The target is a reverse transcriptase zinc-binding domain-containing protein from Sesamum, or possibly one domain of it.

Target sequence: MFHPPGPKAGWSSLLLGAFKIPHHRFILWLAILGKLATLDKPWLHHLGTSCVLCSAATLESHDHLFFLCPFASSCLCEVQRLVRFHWPYRNWVTSVHWAARRWRGKHVVNASFRALLASLVYHVWQERNARAL

Starting minibinder sequence: SLSRRHRRLMRRILKGMSKEQIIAALEAAKVMFEMTGEDEDAIDEVLEIVKKSDGKSAEELEKEAEKVLKKYDVDEFYIDMVALTVAAAAQ

Predicted starting complex, target first:
Amino acid sequence: MFHPPGPKAGWSSLLLGAFKIPHHRFILWLAILGKLATLDKPWLHHLGTSCVLCSAATLESHDHLFFLCPFASSCLCEVQRLVRFHWPYRNWVTSVHWAARRWRGKHVVNASFRALLASLVYHVWQERNARAL
Amino acid sequence: SLSRRHRRLMRRILKGMSKEQIIAALEAAKVMFEMTGEDEDAIDEVLEIVKKSDGKSAEELEKEAEKVLKKYDVDEFYIDMVALTVAAAAQ
Repeated sequence: MFHPPGPKAGWSSLLLGAFKIPHHRFILWLAILGKLATLDKPWLHHLGTSCVLCSAATLESHDHLFFLCPFASSCLCEVQRLVRFHWPYRNWVTSVHWAARRWRGKHVVNASFRALLASLVYHVWQERNARAL
Repeated sequence: SLSRRHRRLMRRILKGMSKEQIIAALEAAKVMFEMTGEDEDAIDEVLEIVKKSDGKSAEELEKEAEKVLKKYDVDEFYIDMVALTVAAAAQ
């Protein structure tokens, strides 16, 4: 079972690890397209429709999961605190467009923030899969 | 490059998408291009491929998209993702 990284070594691994991993980019791509298989999709309703990461019984939509959900929001806040990763989050679409403009290009700092975003999306999705399946 | 497993999943996700939905997906992919530093003009050009796709096979569309994306020096992973999306217009 994979947990969000703690403040000790976990976020160091996130920053230093080989998060050029195709799985992270692939999941982020699907999230940007709104094509992750969230429980609000009609063909998944037999699994329930409520978010499995938080106790709010809120519909699991893309916007909820990334990053309005209290669980996912907590992960985002912790990373921002530990690594000074500043993402003025509003909702998924607006915030992804902001990130695309702010962290664009090949400079290592911007590439690191993009990798961190991809890692956050991937870990939230993996934790959701672990609980929902 | 994109793994065989991820290619299969992408084709399943793209199955049954209308041309309008494919165009919308490519517009959303511009966000990814802007974020990674890939040239968004490449997406504008492949959008024209989709708009003129009538009568073309998926293989033809995929190769046309790959040619354009290589011209813009796009990273191979994103070439694969976009070309699969363009090829879906053949259904």

All structures and outcomes described here are computational predictions, and none rests on an experiment.

The first design mutates the binder from H to E at position 6 and from M to I at position 35. H6, in helix 1, rests against target H23 and F26, while M35, in helix 2, meets target A100, R114 and L117. In silico, the design underperforms the starting sequence, which remains the baseline. E6 keeps only F26, and I35 loses L117 while preserving a backbone hydrogen bond to R114. Branched isoleucine may lack methionine's reach, although either mutation could be responsible.

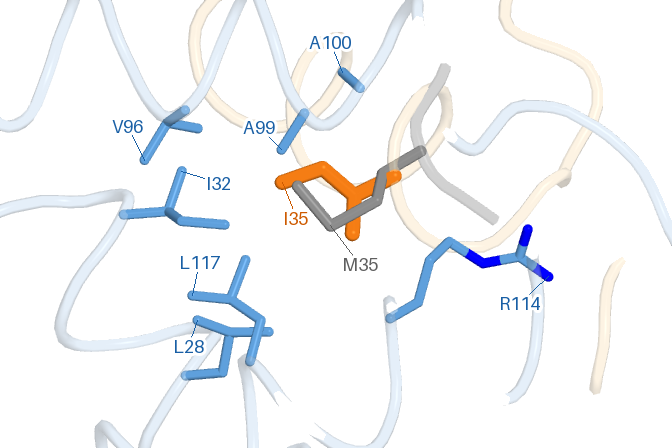
M to I at position 35, with the old side chain gray, the new one orange, and target residues, including A100, R114 and L117, blue. Here and below, any dashes link polar atoms that lie close in one sampled model; the text goes by what most predictions agree on, which may be fewer bonds.

The next design combines E to Y at position 34, M to V at position 81 and V to M at position 82. E34 contacts target A100 and R101; in helix 5, M81 touches target F26, and both M81 and V82 touch target W29. It underperforms badly in silico, with no reliable binding pose. Exchanging long and branched side chains may spoil the fit around W29.

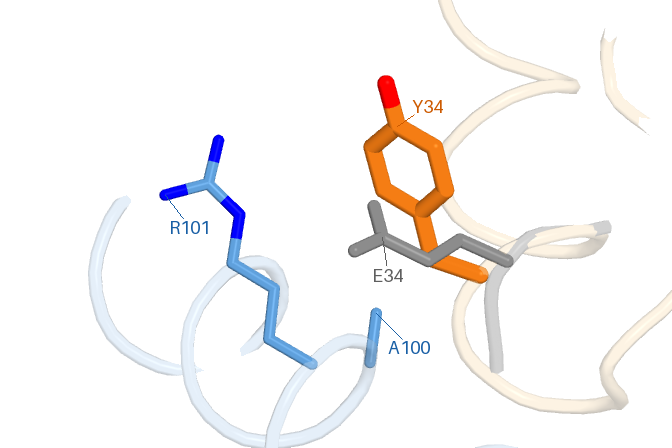
E to Y at position 34, overlaid on the baseline pose beside target A100 and R101.

Binder A29 lies against target W29, and binder F77 against target R25 and F26. With A to T at position 29 and F to Y at position 77, the design underperforms in silico by a wide margin. Its placement is uncertain, but each mutation adds bulk and a hydroxyl group, which closely packed sites may tolerate poorly.

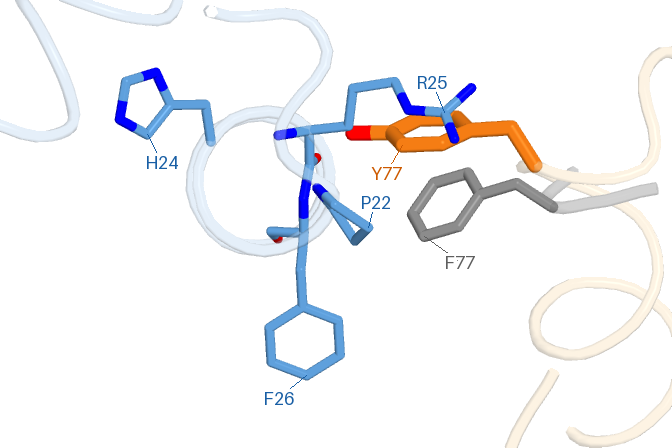
F to Y at position 77, superimposed on the baseline pose near target R25 and F26.

L to M at position 2 and D to A at position 75 alter two binder loop residues: L2 touches target F26, and D75 forms a salt bridge with target R25. The pair greatly underperforms in silico and yields no dependable complex. Alanine cannot pair with arginine's charge, a plausible cost that is not separable from the change at position 2.

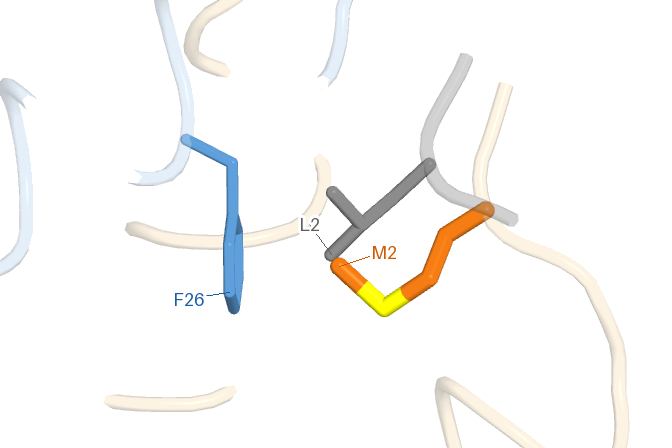
L to M at position 2, placed on the baseline pose next to target F26.

Another design takes D to E at position 75, the partner of target R25, with A to E at position 25, where the binder meets target L33. In silico it underperforms severely, and no clear pose emerges. Glutamate keeps the charge at position 75, so its extra length, or the new charge beside a leucine, may be at fault.

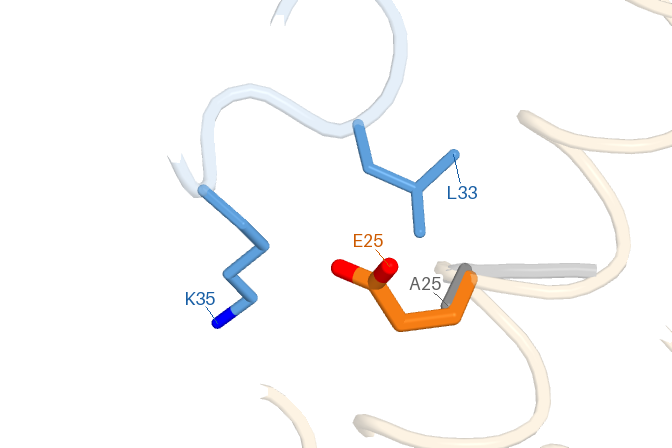
A to E at position 25, overlaid on the baseline pose with target L33 and K35.

I to T at position 13, G to H at position 37 and F to I at position 77 are tested together. I13 contacts target L30 and K35, G37 has no consistent partner, and F77 contacts target R25 and F26. This design underperforms in silico. It cannot be positioned reliably, so reduced nonpolar packing at positions 13 and 77 is only a possible explanation.

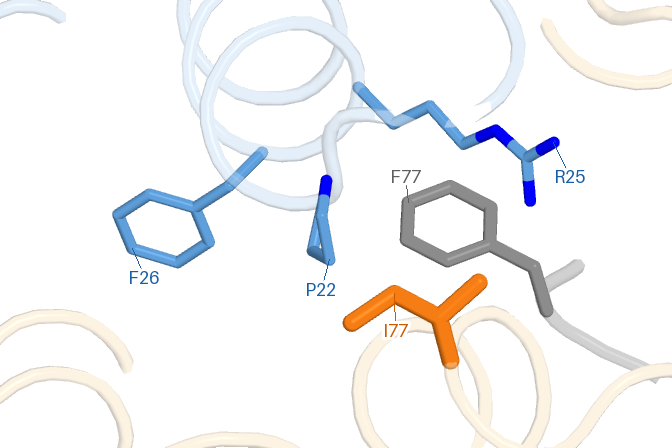
F to I at position 77, with target P22, R25 and F26.

The same contacts, binder I13 with target L30 and K35 and binder F77 with target R25 and F26, are involved in I to L at position 13 and F to N at position 77. The result underperforms heavily in silico and lacks a trustworthy pose. Small, polar asparagine may cover F26 poorly, though leucine's different branching could also matter.

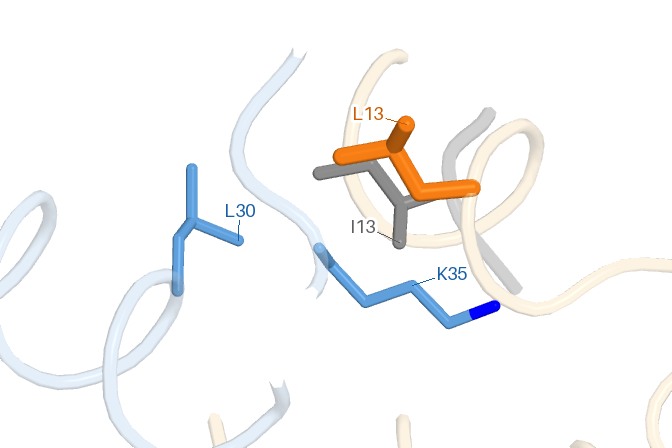
I to L at position 13, beside target L30 and K35.

H to N at position 6 and E to A at position 34 shorten side chains that touch target H23 and F26, and target A100 and R101, respectively. The design outperforms the baseline in silico, and both mutations are carried forward. N6 retains only F26 and A34 only A100, while binder V31 trades target V96 for I32. These contacts do not readily explain the gain, although alanine may stabilize helix 2.

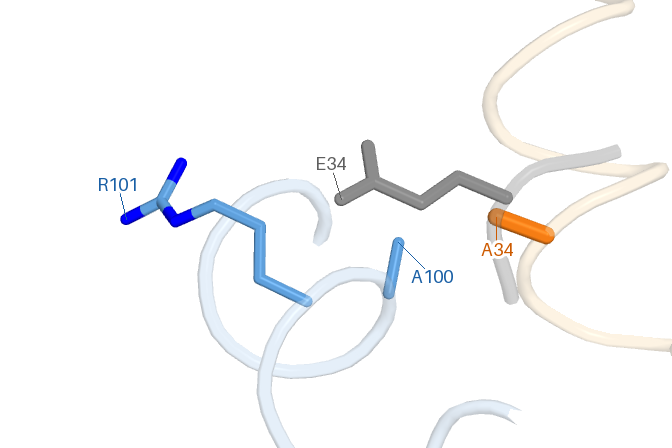
E to A at position 34, beside target A100 and R101.

On this baseline come M to T at position 10, V to A at position 31 and F to D at position 77. M10 touches target F26, V31 target I32, and F77 target R25 and F26. In silico the combination underperforms by far, leaving the pose unresolved. All three mutations remove nonpolar surface, which a negative charge near R25 apparently cannot make up for.

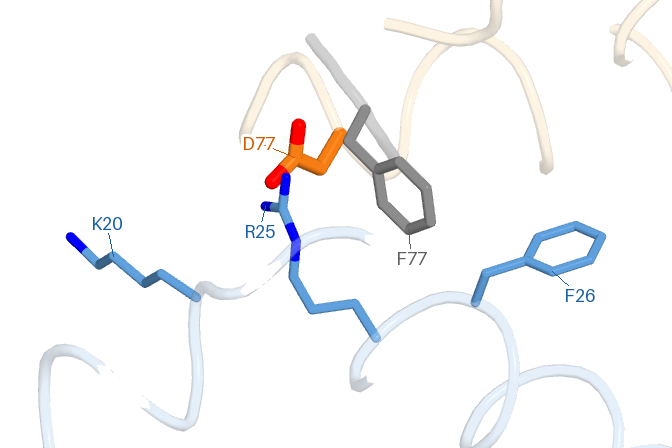
F to D at position 77, superimposed on the baseline pose with target K20, R25 and F26.

The following design carries A to L at position 28, M to F at position 32 and Y to S at position 78. Binder A28 only grazes target I32 and L33, M32 sits among target L28, W29 and I32, and Y78 leans on target W29. It outperforms in silico and becomes the baseline. Binder L28 now packs against I32 and L33, F32 adds target R25 to methionine's partners, and S78 hydrogen bonds to R25. Elsewhere, binder M10 reaches target W29, T36 meets target R25, and A34 gains a backbone hydrogen bond to target R114, while binder F33 and V82 leave W29. Fuller hydrophobic packing and the new polar contacts probably help, but no single mutation can be credited.

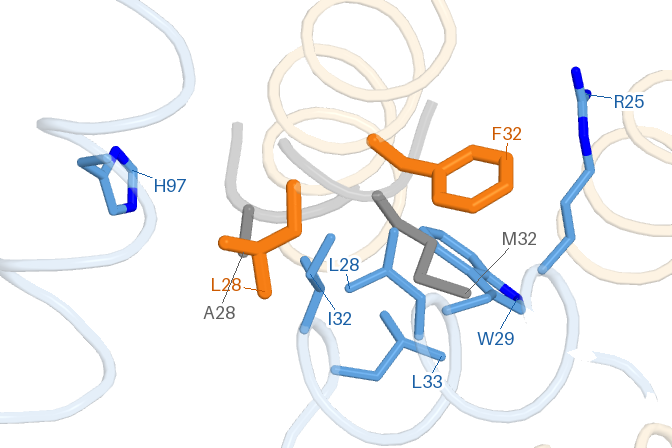
M to F at position 32 and A to L at position 28, among target R25, L28, W29, I32 and L33.

N to E at position 6 is then paired with F to M at position 77. Both outgoing residues touch target F26, and F77 also touches target R25. In silico this pair outperforms the baseline and is retained. E6 packs against target H23 and F26 and hydrogen bonds to H23, while M77 lies against H23 and R25. The hydrogen bond or methionine's flexibility may contribute. Because E6 also appears in the first design, its value may depend on the accompanying residues.

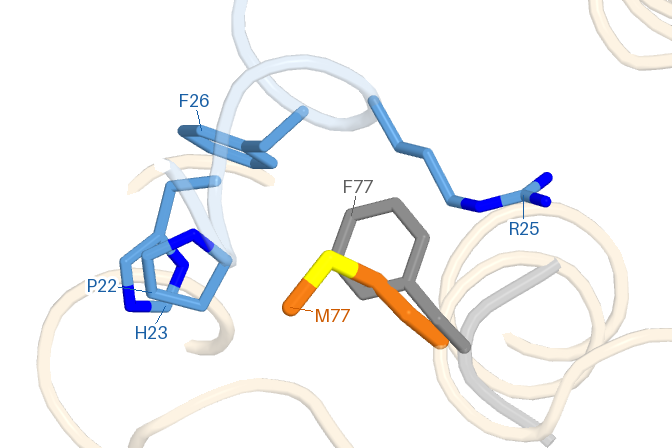
F to M at position 77, with target P22, H23, R25 and F26.

In binder helix 2, L28 contacts target I32 and L33, and V31 contacts target I32 and H97. A design with L to I at position 28 and V to I at position 31 underperforms sharply in silico. Both positions keep their partners, and binder V82 regains target W29, so the contacts leave the loss unexplained.

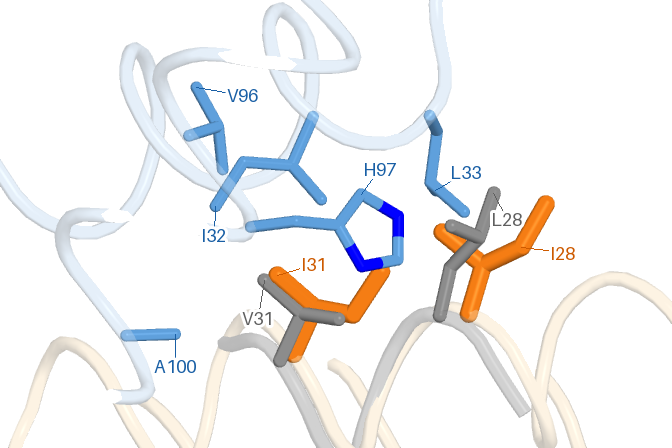
V to I at position 31 and L to I at position 28, near target I32, L33 and H97.

A to L at position 29 and F to D at position 32 both replace neighbors of target W29; binder F32 also meets target R25, L28 and I32. The design greatly underperforms in silico, with no convincing pose. Leucine may crowd the tryptophan, and aspartate would bring a charge into a largely hydrophobic site.

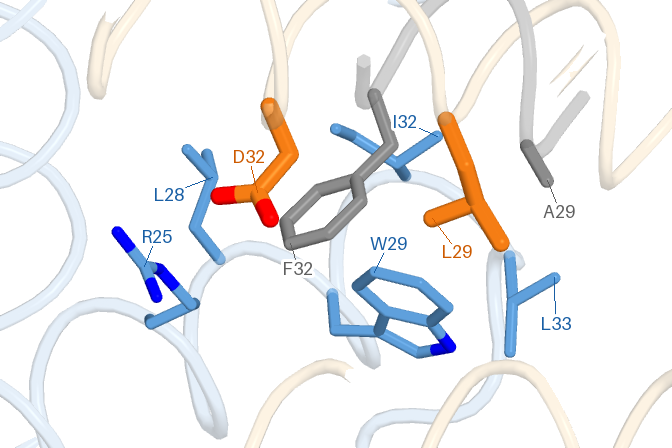
F to D at position 32 and A to L at position 29, facing target R25, L28, W29 and I32.

A to L at position 29, beside target W29, is also combined with I to V at position 13, which in the starting complex touches target L30 and K35. Here too the design underperforms severely in silico and cannot be placed with confidence. The shared leucine suggests that space at position 29 is limited, though it is never tested alone.

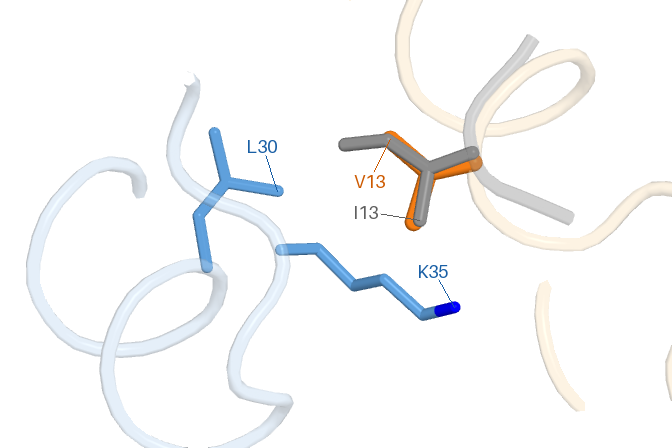
I to V at position 13, with target L30 and K35.

Binder A25 only brushes target W29 and L33, and E48, in helix 3, makes no lasting target contact. With A to Q at position 25 and E to A at position 48, the design outperforms the baseline in silico and replaces it. Q25 packs against L33, while A48 still has no steady partner. Binder M35 gains target I32 and V96, and T36 gains target F19; binder M77 loses target H23, and E40 loses a salt bridge to target R104. Glutamine may offer reach without charge, but an indirect effect of A48 is also possible.

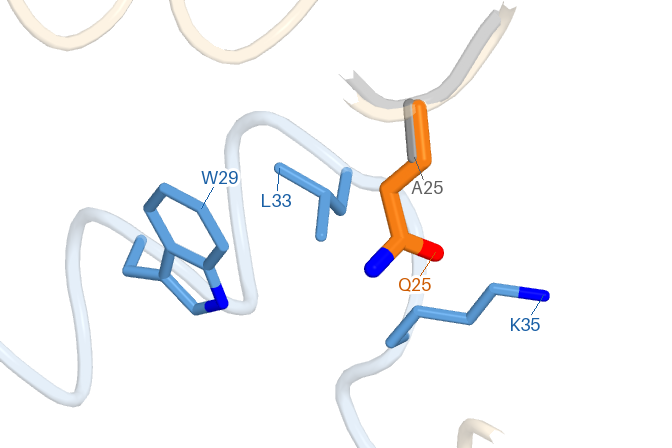
A to Q at position 25, near target W29, L33 and K35.

M to V at position 17 changes a residue in marginal contact with target K35, and S to R at position 78 replaces a hydrogen bond partner of target R25. Together they underperform by a large margin in silico. No reliable pose is found, but repulsion between the two arginines is a plausible cause.

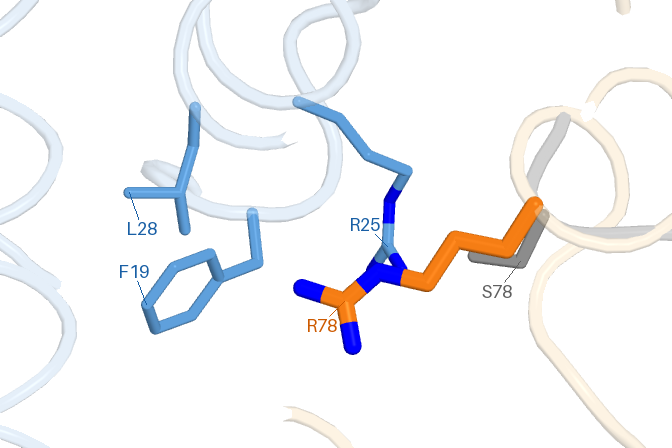
S to R at position 78, overlaid on the baseline pose with target F19, R25 and L28.

Binder M81 rests on target R25, F26 and W29, and binder V82 on W29. Introducing M to F at position 81 and V to W at position 82 gives a design that underperforms heavily in silico. The complex is poorly defined, perhaps because two rigid rings cannot fit against the target's own aromatic side chains.

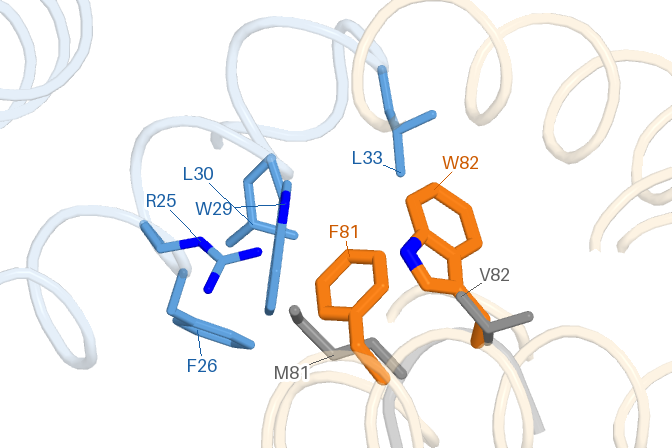
M to F at position 81 and V to W at position 82, facing target R25, F26 and W29.

The best design overall is the baseline that acquires Q25 and A48, and it far outperforms the starting sequence in silico. Its other changes from the start are E6, L28, F32, A34, M77 and S78.

Final sequence: SLSRRERRLMRRILKGMSKEQIIAQLELAKVFFAMTGEDEDAIDEVLAIVKKSDGKSAEELEKEAEKVLKKYDVDEMSIDMVALTVAAAAQ

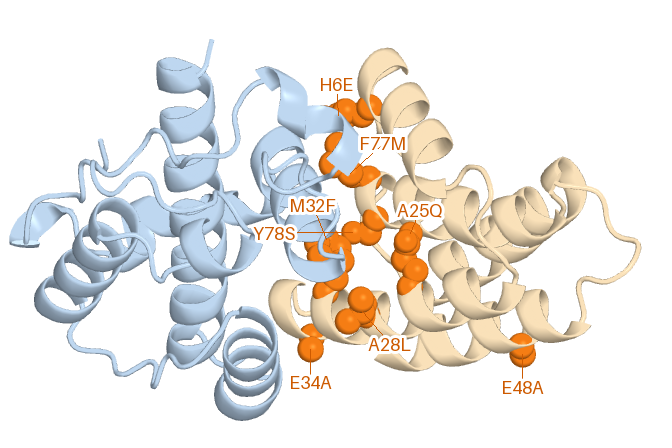
The final complex, with the target pale blue, the binder pale orange and side chains that differ from the start as orange spheres.

The predictions favor a binder that covers target F26 and W29 with closely fitting nonpolar side chains: leucine at binder positions 2 and 9, flexible methionine at 10, 77 and 81, small alanine at 29 and valine at 82. Along helix 2, they favor binder Q25 and L28 against target L33, and V31 and F32 against target I32. Binder A34 and the long M35 extend the interface to target A100, both making backbone hydrogen bonds to target R114, with M35 also reaching target L117. Target R25 is the main polar anchor, modelled in salt bridges with binder E38 and D75 and a hydrogen bond with S78. Binder E6 still touches target F26, but its hydrogen bond to H23 is absent from the final model.

Since every design changes several residues, the warnings are inferences. The predictions disfavor more bulk at binder position 29, large rings at 81 and 82, negative charge at 25 or 32, small polar residues at 77, replacement of D75, and positive charge at 78. Even conservative changes to isoleucine at 28, 31 and 35 occur in underperforming designs, suggesting that predicted binding depends on side-chain shape as well as hydrophobicity.